Biochemist: The target is a flagellar basal-body/hook protein C-terminal domain-containing protein from Alphaproteobacteria, possibly just one domain of it, and the binder is an 80-residue minibinder.

Target sequence: MLSSLKAGFLFLFLTLIAGGTSTLYAKTSASQDALAQAQRTLTDAMKANNVRLRVASENMANNKTADYVPKKIEMKAKKDPKTKSTSVAVKSITQDKNQMIEVYDPTHPRADAQGRVNMPKLDPLMTMMDMHQAKLENERAMKSYQMTTDMRQRTLQMMN

Starting binder: MDVLESLGEDIEDQLGFIDNPALFNALADAAESFFDLARDLVDDDDDDDDDEEEEELRRRALAAIARARRRLRRRRRRRR

Backbone model:
């Protein structure tokens, strides 16, 4: 009888401890998963923006380069099948042949017999505005990442 | 306590600058989960006044995130 009561009490005590720690562990794990997912989404955005900036910079640097075909970046949504969170990734970088124009310049080294040269048809002002927006979005993502890192560190401090 | 209030304000300000829904939701969802956990992790110093203050700060931070979500929806609806 006494051994049966001691075993029952010990089992109940162990069950209560496991139940309490399991609940806090589940909440901590959910918060860490959300922070990790946020950091993945922010990192994906920064990577995509860096490629966007690099492509725009190359197009800008070659805006007056004969036979240069401007590059076009295509983005795609990237979904986490478990959380259904959406981030961004680069799908492809292709040449945009629709951004070419023939100009008359018979003095150009690449001019044909009729004095025509194939040149990029890029709007430098629009390209600069797009680069500025990509830079701002990248700065926002970087600051947001720092905030998620701060939240993670504070969580660790709270658990000590 | 001032740490939680300051972070909540900083998060609301940052969310106001984000138009990309994926970036917005990433920060907003992480912040909501953090504030929900932060209440449970803070040591209870046995003072009911401290509990009320912490809960008020959590409510204010979550309300700020909700306001930011409403502002994002309004910004995306408006034509330029």
């Amino acid at each position: 009888m006494l051994s049966s009561l001691k075993a029952g009490f010990l089992f109940l005590f162990l069950t209560l401890i496991a139940g309490g720690t399991s609940t806090l562990y589940a909440k901590t794990s959910a918060s860490q998963d959300a922070l990790a997912q946020a950091q993945r989404t922010l990192t994906d955005a920064m990577k995509a923006n860096n490629v966007r900036l690099r492509v725009a910079s190359e197009n800008m640097a070659n805006n007056k380069t004969a036979d240069y075909v401007p590059k076009k970046i295509e983005m795609k949504a990237k979904k986490d099948p478990k959380t259904k969170s959406t981030s961004v990734a680069v799908k492809s970088i292709t040449q945009d042949k629709n951004q070419m124009i023939e100009v008359y310049d018979p003095t150009h080294p690449r001019a044909d017999a009729q004095g025509r040269v194939n040149m990029p048809k890029l709007d430098p002002l629009m390209t600069m505005m797009d680069m500025h927006q990509a830079k701002l979005e990248n700065e926002r993502a970087m600051k947001s990442y720092q905030m998620t890192t701060d939240m993670r560190q504070r969580t660790l401090q709270m658990m000590n | 306590m001032d740490v939680l209030e300051s972070l909540g304000e900083d998060i609301e300000d940052q969310l106001g600058f984000i138009d990309n829904p994926a970036l917005f939701n990433a920060l907003a969802d992480a912040a909501e989960s953090f504030f929900d956990l932060a209440r449970d992790l803070v040591d209870d110093d046995d003072d009911d006044d401290d509990d009320e203050e912490e809960e008020e700060l959590r409510r204010r931070a979550l309300a700020a995130i909700a306001r930011a979500r409403r502002r994002l929806r309004r910004r995306r609806r408006r034509r330029r």

How does the binder sit?

Structural biologist: Every structure and outcome here is computed, with no experimental check. The binder lays its first two helices against a mostly helical surface. On helix 1, I11 meets target M151, and Q14 hydrogen-bonds to target S144 and the backbone of R140. In the loop, N20 hydrogen-bonds to target E137. On helix 2, L27, F34 and L41 cover a methionine-rich stretch, target M147, M151, M158 and M159. This design is our initial reference, and any candidate that beats the reference replaces it.

Biochemist: Binder F34 rests against target M151, R154 and M158. Is F34L expected to increase affinity?

Structural biologist: No, a decrease is expected, and the candidate has no reliable placement on the target. Leucine is still hydrophobic, but it probably cannot fill the space the ring occupies between the methionines and the arginine's stem.

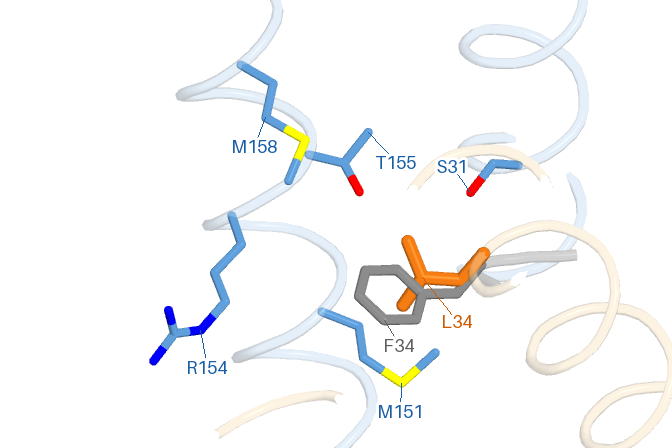
Binder mutation F34L near target M151, R154 and M158, with the old side chain gray, the new one orange and target residues blue. Here and below, any dashes link polar atoms that lie close in one sampled model; the text counts only contacts that most of the models share.

Biochemist: Binder A22, early in helix 2, only grazes target T41, T86 and S87. How does A22I rank against the reference?

Structural biologist: The variant is predicted to be far stronger, so A22I is carried forward. Isoleucine settles against T86 and S87 on a target strand. The larger side chain seems to close a gap that alanine's methyl leaves open.

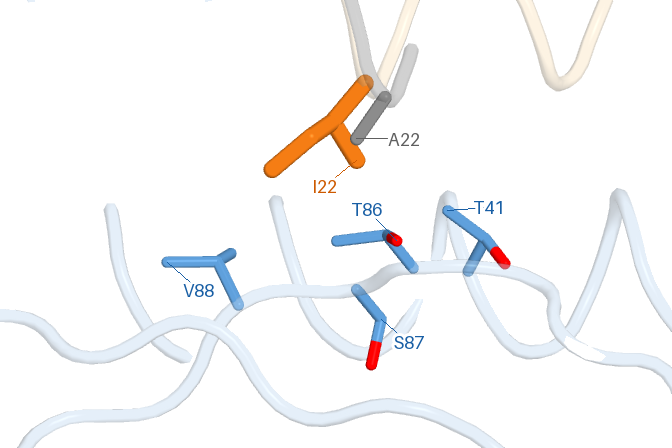
Binder mutation A22I beside target T41, T86, S87 and V88.

Biochemist: Binder S33, also on helix 2, brushes the target's A30, S31 and A34. Would binding suffer with S33V?

Structural biologist: No, predicted binding improves, and S33V joins the reference. Valine sits against target S31 and A34, where methyl groups probably suit the small side chains better than a hydroxyl does. The gain comes even though binder A30, A31 and F34 give up some packing, and binder R39 nears the similarly charged target K27.

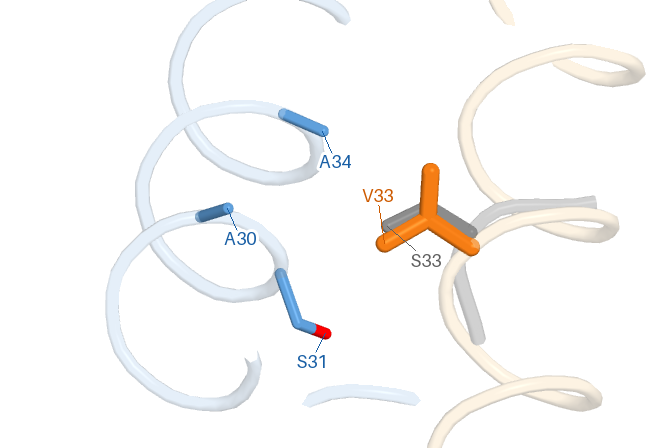
Binder mutation S33V with target A30, S31 and A34.

Biochemist: Binder D36 on helix 2 forms a salt bridge with target K27. Does D36G bind more tightly or more loosely in the model?

Structural biologist: Neither; it is predicted to bind about as well, so D36 stays. Glycine makes no lasting contact, but binder R39 also stops crowding target K27. The lost attraction and lost repulsion may cancel, or the bridge may simply be worth little.

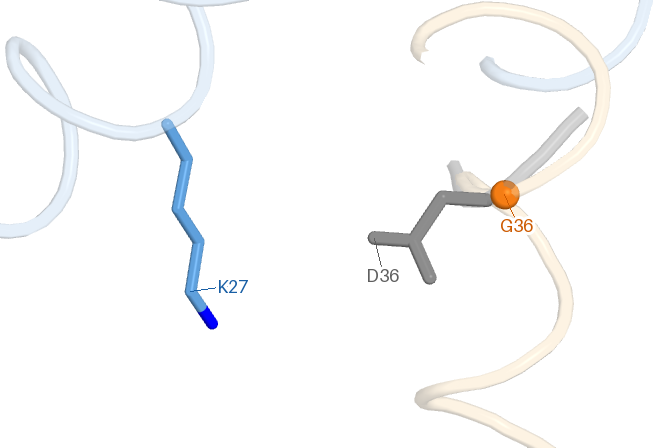
Binder mutation D36G and target K27.

Biochemist: On helix 1, L7 lightly touches target M151 and R154, and D10 target M147. In the loop, I18 skims target R140 and S144. Does L7V/D10P/I18T reduce predicted affinity?

Structural biologist: Yes, it reduces it greatly, and no dependable pose emerges. Proline is a natural suspect, since it lacks the backbone hydrogen a helix needs, but these mutations arrive together and the blame cannot be assigned.

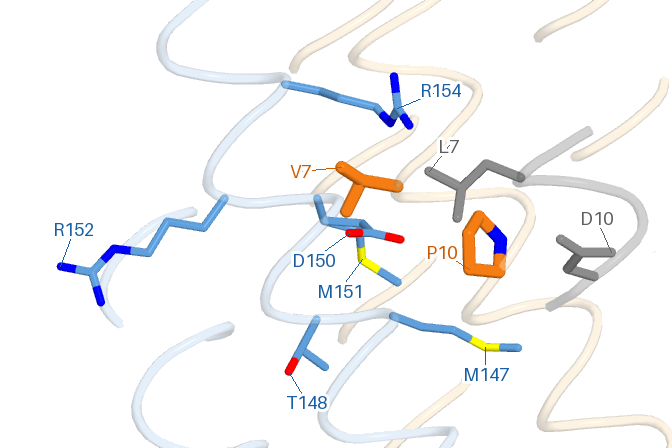
Binder mutations L7V and D10P, overlaid on the reference pose near target M147, M151 and R154.

Biochemist: The binder's loop residue N20 lies against target E137. Is N20Y a predicted upgrade?

Structural biologist: No, it's a large predicted downgrade. Tyrosine leaves target E137 and only grazes V88. Binder F34 regains target M158, without rescuing the candidate. The ring is probably too bulky to sit where the compact amide does.

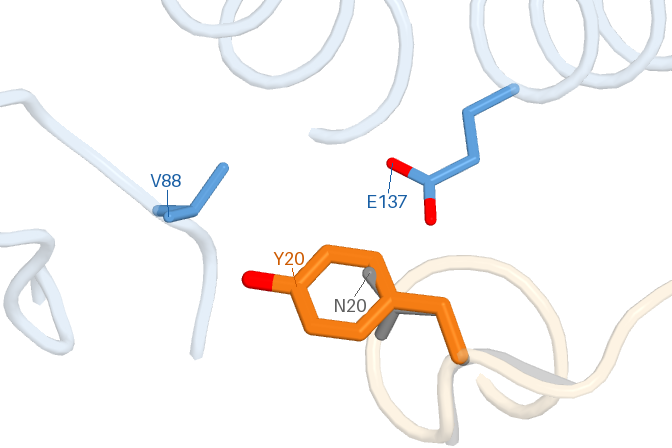
Binder mutation N20Y with target V88 and E137.

Biochemist: Binder L7 has its light contact with target M151 and R154. On helix 2, L37 meets target K27 and T28, and L41 meets target L24 and M158. Is L7F/L37A/L41I expected to increase affinity?

Structural biologist: Yes, an increase is expected, and all three mutations are kept. F7 lies against target D150, M151 and R154, I41 against target M158 and M159, while A37 just brushes target S31 and T155. Binder A30 picks up target M151, though V3 loses target R154 and A26 loses target A38. The ring's broader coverage is a plausible contributor, but the credit belongs to the set.

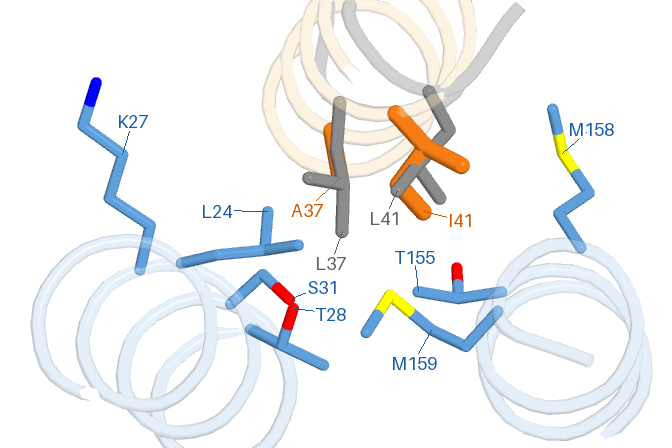
Binder mutations L37A and L41I near target L24, K27, S31, M158 and M159.

Biochemist: Further along helix 2, binder D44 leans on target L24. Which is predicted to bind more strongly, D44T or the reference?

Structural biologist: The reference looks stronger. Threonine keeps only a glancing contact with target L24. Lost packing may explain that, and threonine's branching close to the backbone may also suit the helix poorly.

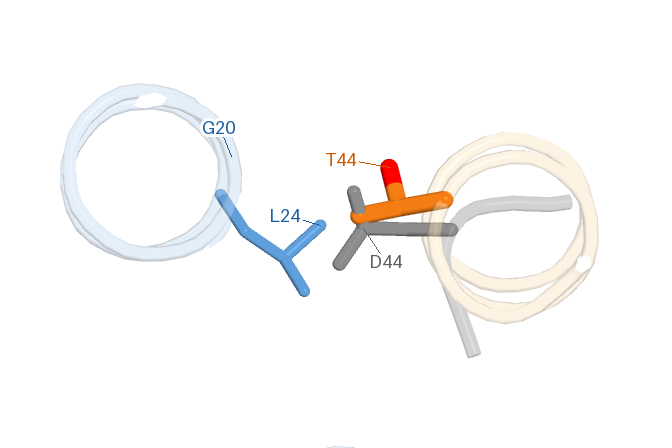
Binder mutation D44T beside target G20 and L24.

Biochemist: Binder A26, on helix 2, nestles against target T41 and L42. If A26E were made, would binding suffer?

Structural biologist: Yes, predicted binding suffers badly, and the model finds no convincing pose. Glutamate probably forces both bulk and an unpaired charge into a close, largely nonpolar contact.

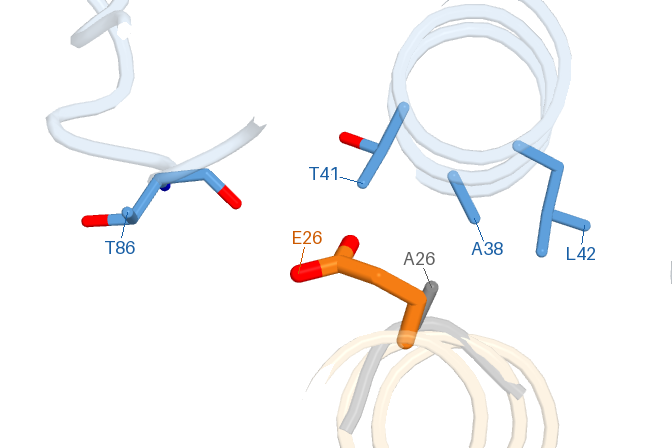
Binder mutation A26E, overlaid on the reference pose among target A38, T41, L42 and T86.

Biochemist: Binder D10 makes only faint contact with target M147. Is D10T predicted to bind more tightly or more loosely?

Structural biologist: Much more loosely, by the prediction. Threonine's contact is just as faint, but the pose shifts. Binder F7 gains target M147, while I11 loses target M151, and Q14 loses target K143 and its hydrogen bond to the R140 backbone. The local contact doesn't explain this. Perhaps threonine disturbs helix 1, as proline might in the earlier combination.

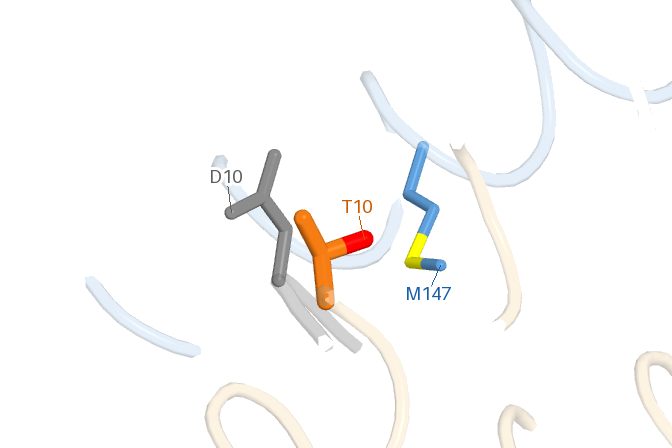
Binder mutation D10T next to target M147.

Biochemist: Binder F17 has a backbone hydrogen bond to target R140, binder A30 sits against target M151, and D44 against target L24. Does F17M/A30V/D44Q reduce predicted affinity?

Structural biologist: Yes, it reduces it sharply, leaving no trustworthy pose. The mutations span both interface helices, and this candidate alone cannot say which does the damage.

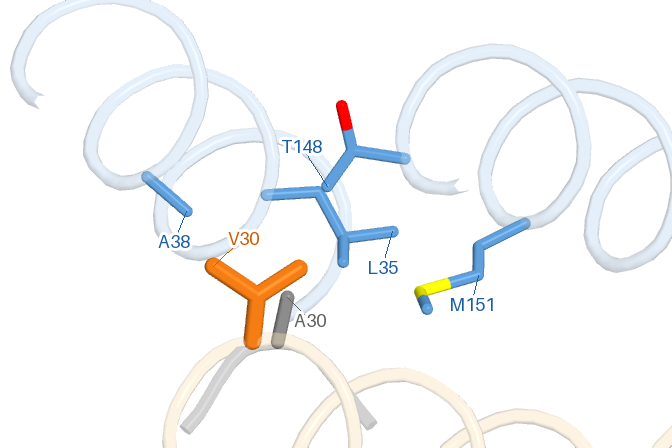
Binder mutation A30V from the combined candidate, overlaid on the reference pose near target L35, A38, T148 and M151.

Biochemist: Take A30V alone, replacing the binder methyl that touches target M151. Is that an upgrade in the model?

Structural biologist: No, it's a large predicted downgrade, again without a reliable pose. The helices probably approach too closely here to admit valine's branches. A30V is therefore enough to account for the previous result, which leaves F17M and D44Q unjudged.

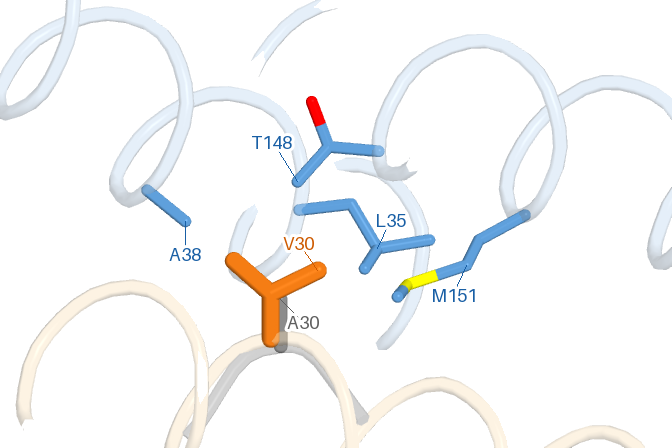
Binder mutation A30V alone, overlaid on the reference pose near target L35, A38, T148 and M151.

Biochemist: Back in the loop, binder N20 still contacts target E137. Is N20H expected to increase affinity?

Structural biologist: No, a large decrease is expected. Histidine hardly reaches target E137. Although it can donate a hydrogen bond, it fares poorly just as tyrosine does, suggesting that a ring fits this spot badly.

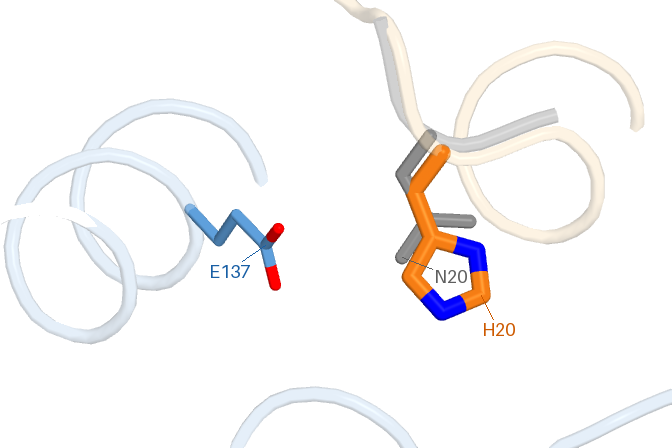
Binder mutation N20H and target E137.

Biochemist: A30G removes the binder's methyl against target M151. How does it rank against the reference?

Structural biologist: The reference is predicted to bind more strongly. Glycine only skims target A34 and L35. Binder A31, F34 and D40 gain contacts with target M151, M158 and K27 respectively, but I41 loses target M159. Glycine probably leaves a hollow and loosens the helix. With valine apparently too large, alanine looks the best fit of those tried.

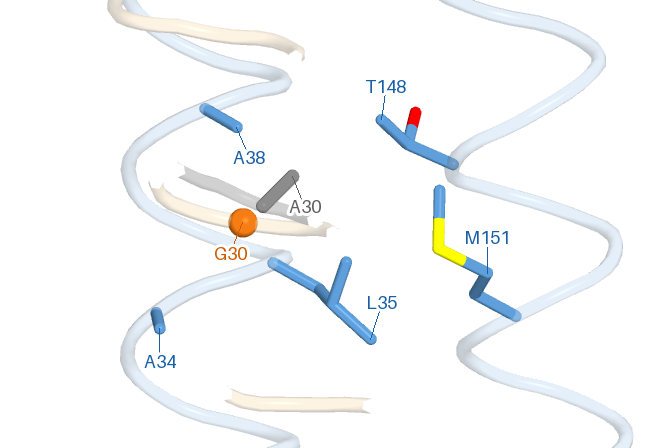
Binder mutation A30G with target A34, L35 and M151.

Biochemist: Binder V3 on helix 1 grazes target R154. On helix 2, L23 meets target A141, and D29 has no stable contact. Would binding suffer with V3E/L23I/D29F?

Structural biologist: No, predicted binding improves, and this becomes the reference. I23 reaches target L42, A45, E137 and A141, bridging target helices, and F29 covers target A34. E3 still only grazes target R154, with no salt bridge, and binder Q14 loses its hydrogen bond to target S144. Added nonpolar packing is the likely benefit, though no mutation is tested separately.

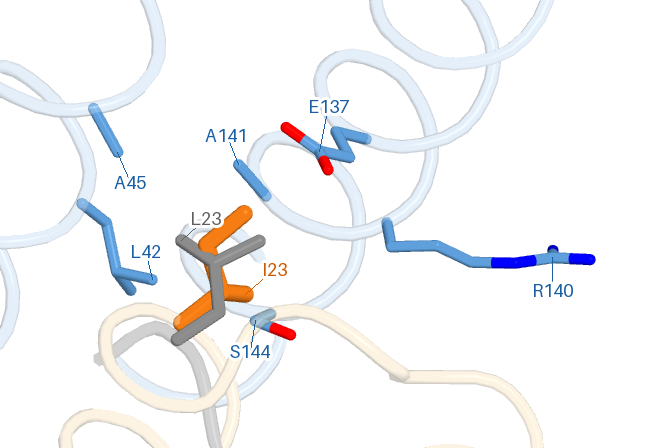
Binder mutation L23I among target L42, A45, E137 and A141.

Biochemist: Binder N20 hydrogen-bonds to target E137, binder A38 on helix 2 touches target M158, and A61 on helix 3 has no regular target contact. Is N20D/A38I/A61L predicted to bind more tightly or more loosely?

Structural biologist: Neither; predicted binding is about the same, and the reference stands. D20 trades the hydrogen bond for a negative charge beside target E137, I38 still meets target M158, and L61 stays clear. Binder Q14 recovers its bond to target S144. Gains and losses may offset each other, or keeping asparagine's shape may matter more than charge.

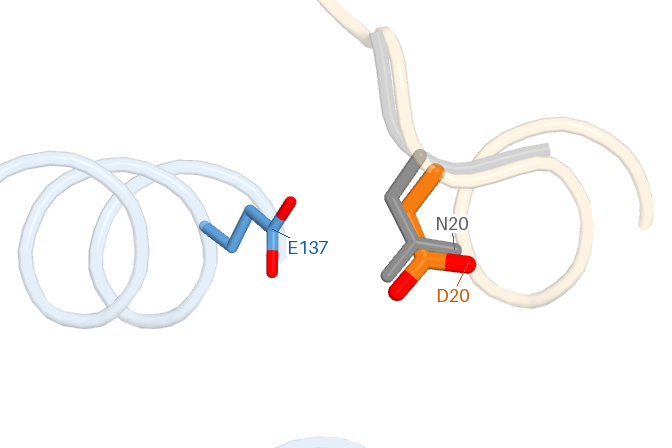
Binder mutation N20D beside target E137.

Biochemist: Which design comes out best overall?

Structural biologist: The one carrying V3E/L7F/A22I/L23I/D29F/S33V/L37A/L41I. It is predicted to bind far better than the start, with a confidently modelled interface.

Final binder: MDELESFGEDIEDQLGFIDNPIIFNALAFAAEVFFDAARDIVDDDDDDDDDEEEEELRRRALAAIARARRRLRRRRRRRR

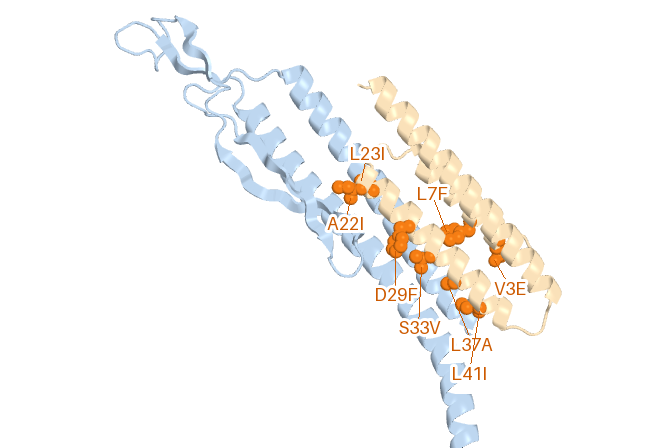
The whole final complex, with the target pale blue, the binder pale orange and side chains that differ from the start as orange spheres.

Biochemist: So what does this target want from a binder?

Structural biologist: The predictions favor nonpolar coverage of target M147, M151, M158 and M159, supplied by binder F7, I11, L27, F34, A38 and I41, with the ring at 34 preferred to leucine. They favor branched hydrophobic residues where there is room: I22 against the target strand and V33 against target S31, A34 and L35. I23 and F29 extend that packing, though they, like F7 and I41, are supported only in combinations. Binder Q14 and N20 provide hydrogen bonds to the target's R140 backbone and E137.

Where the helices meet closely, at binder positions 26 and 30, the predictions favor alanine. They argue against glutamate at 26, valine or glycine at 30, bulky rings at 20, and threonine in place of aspartate at 10 or 44. The salt bridge from binder D36 appears dispensable, so matching side-chain size to the available space seems to matter more here than pairing charges.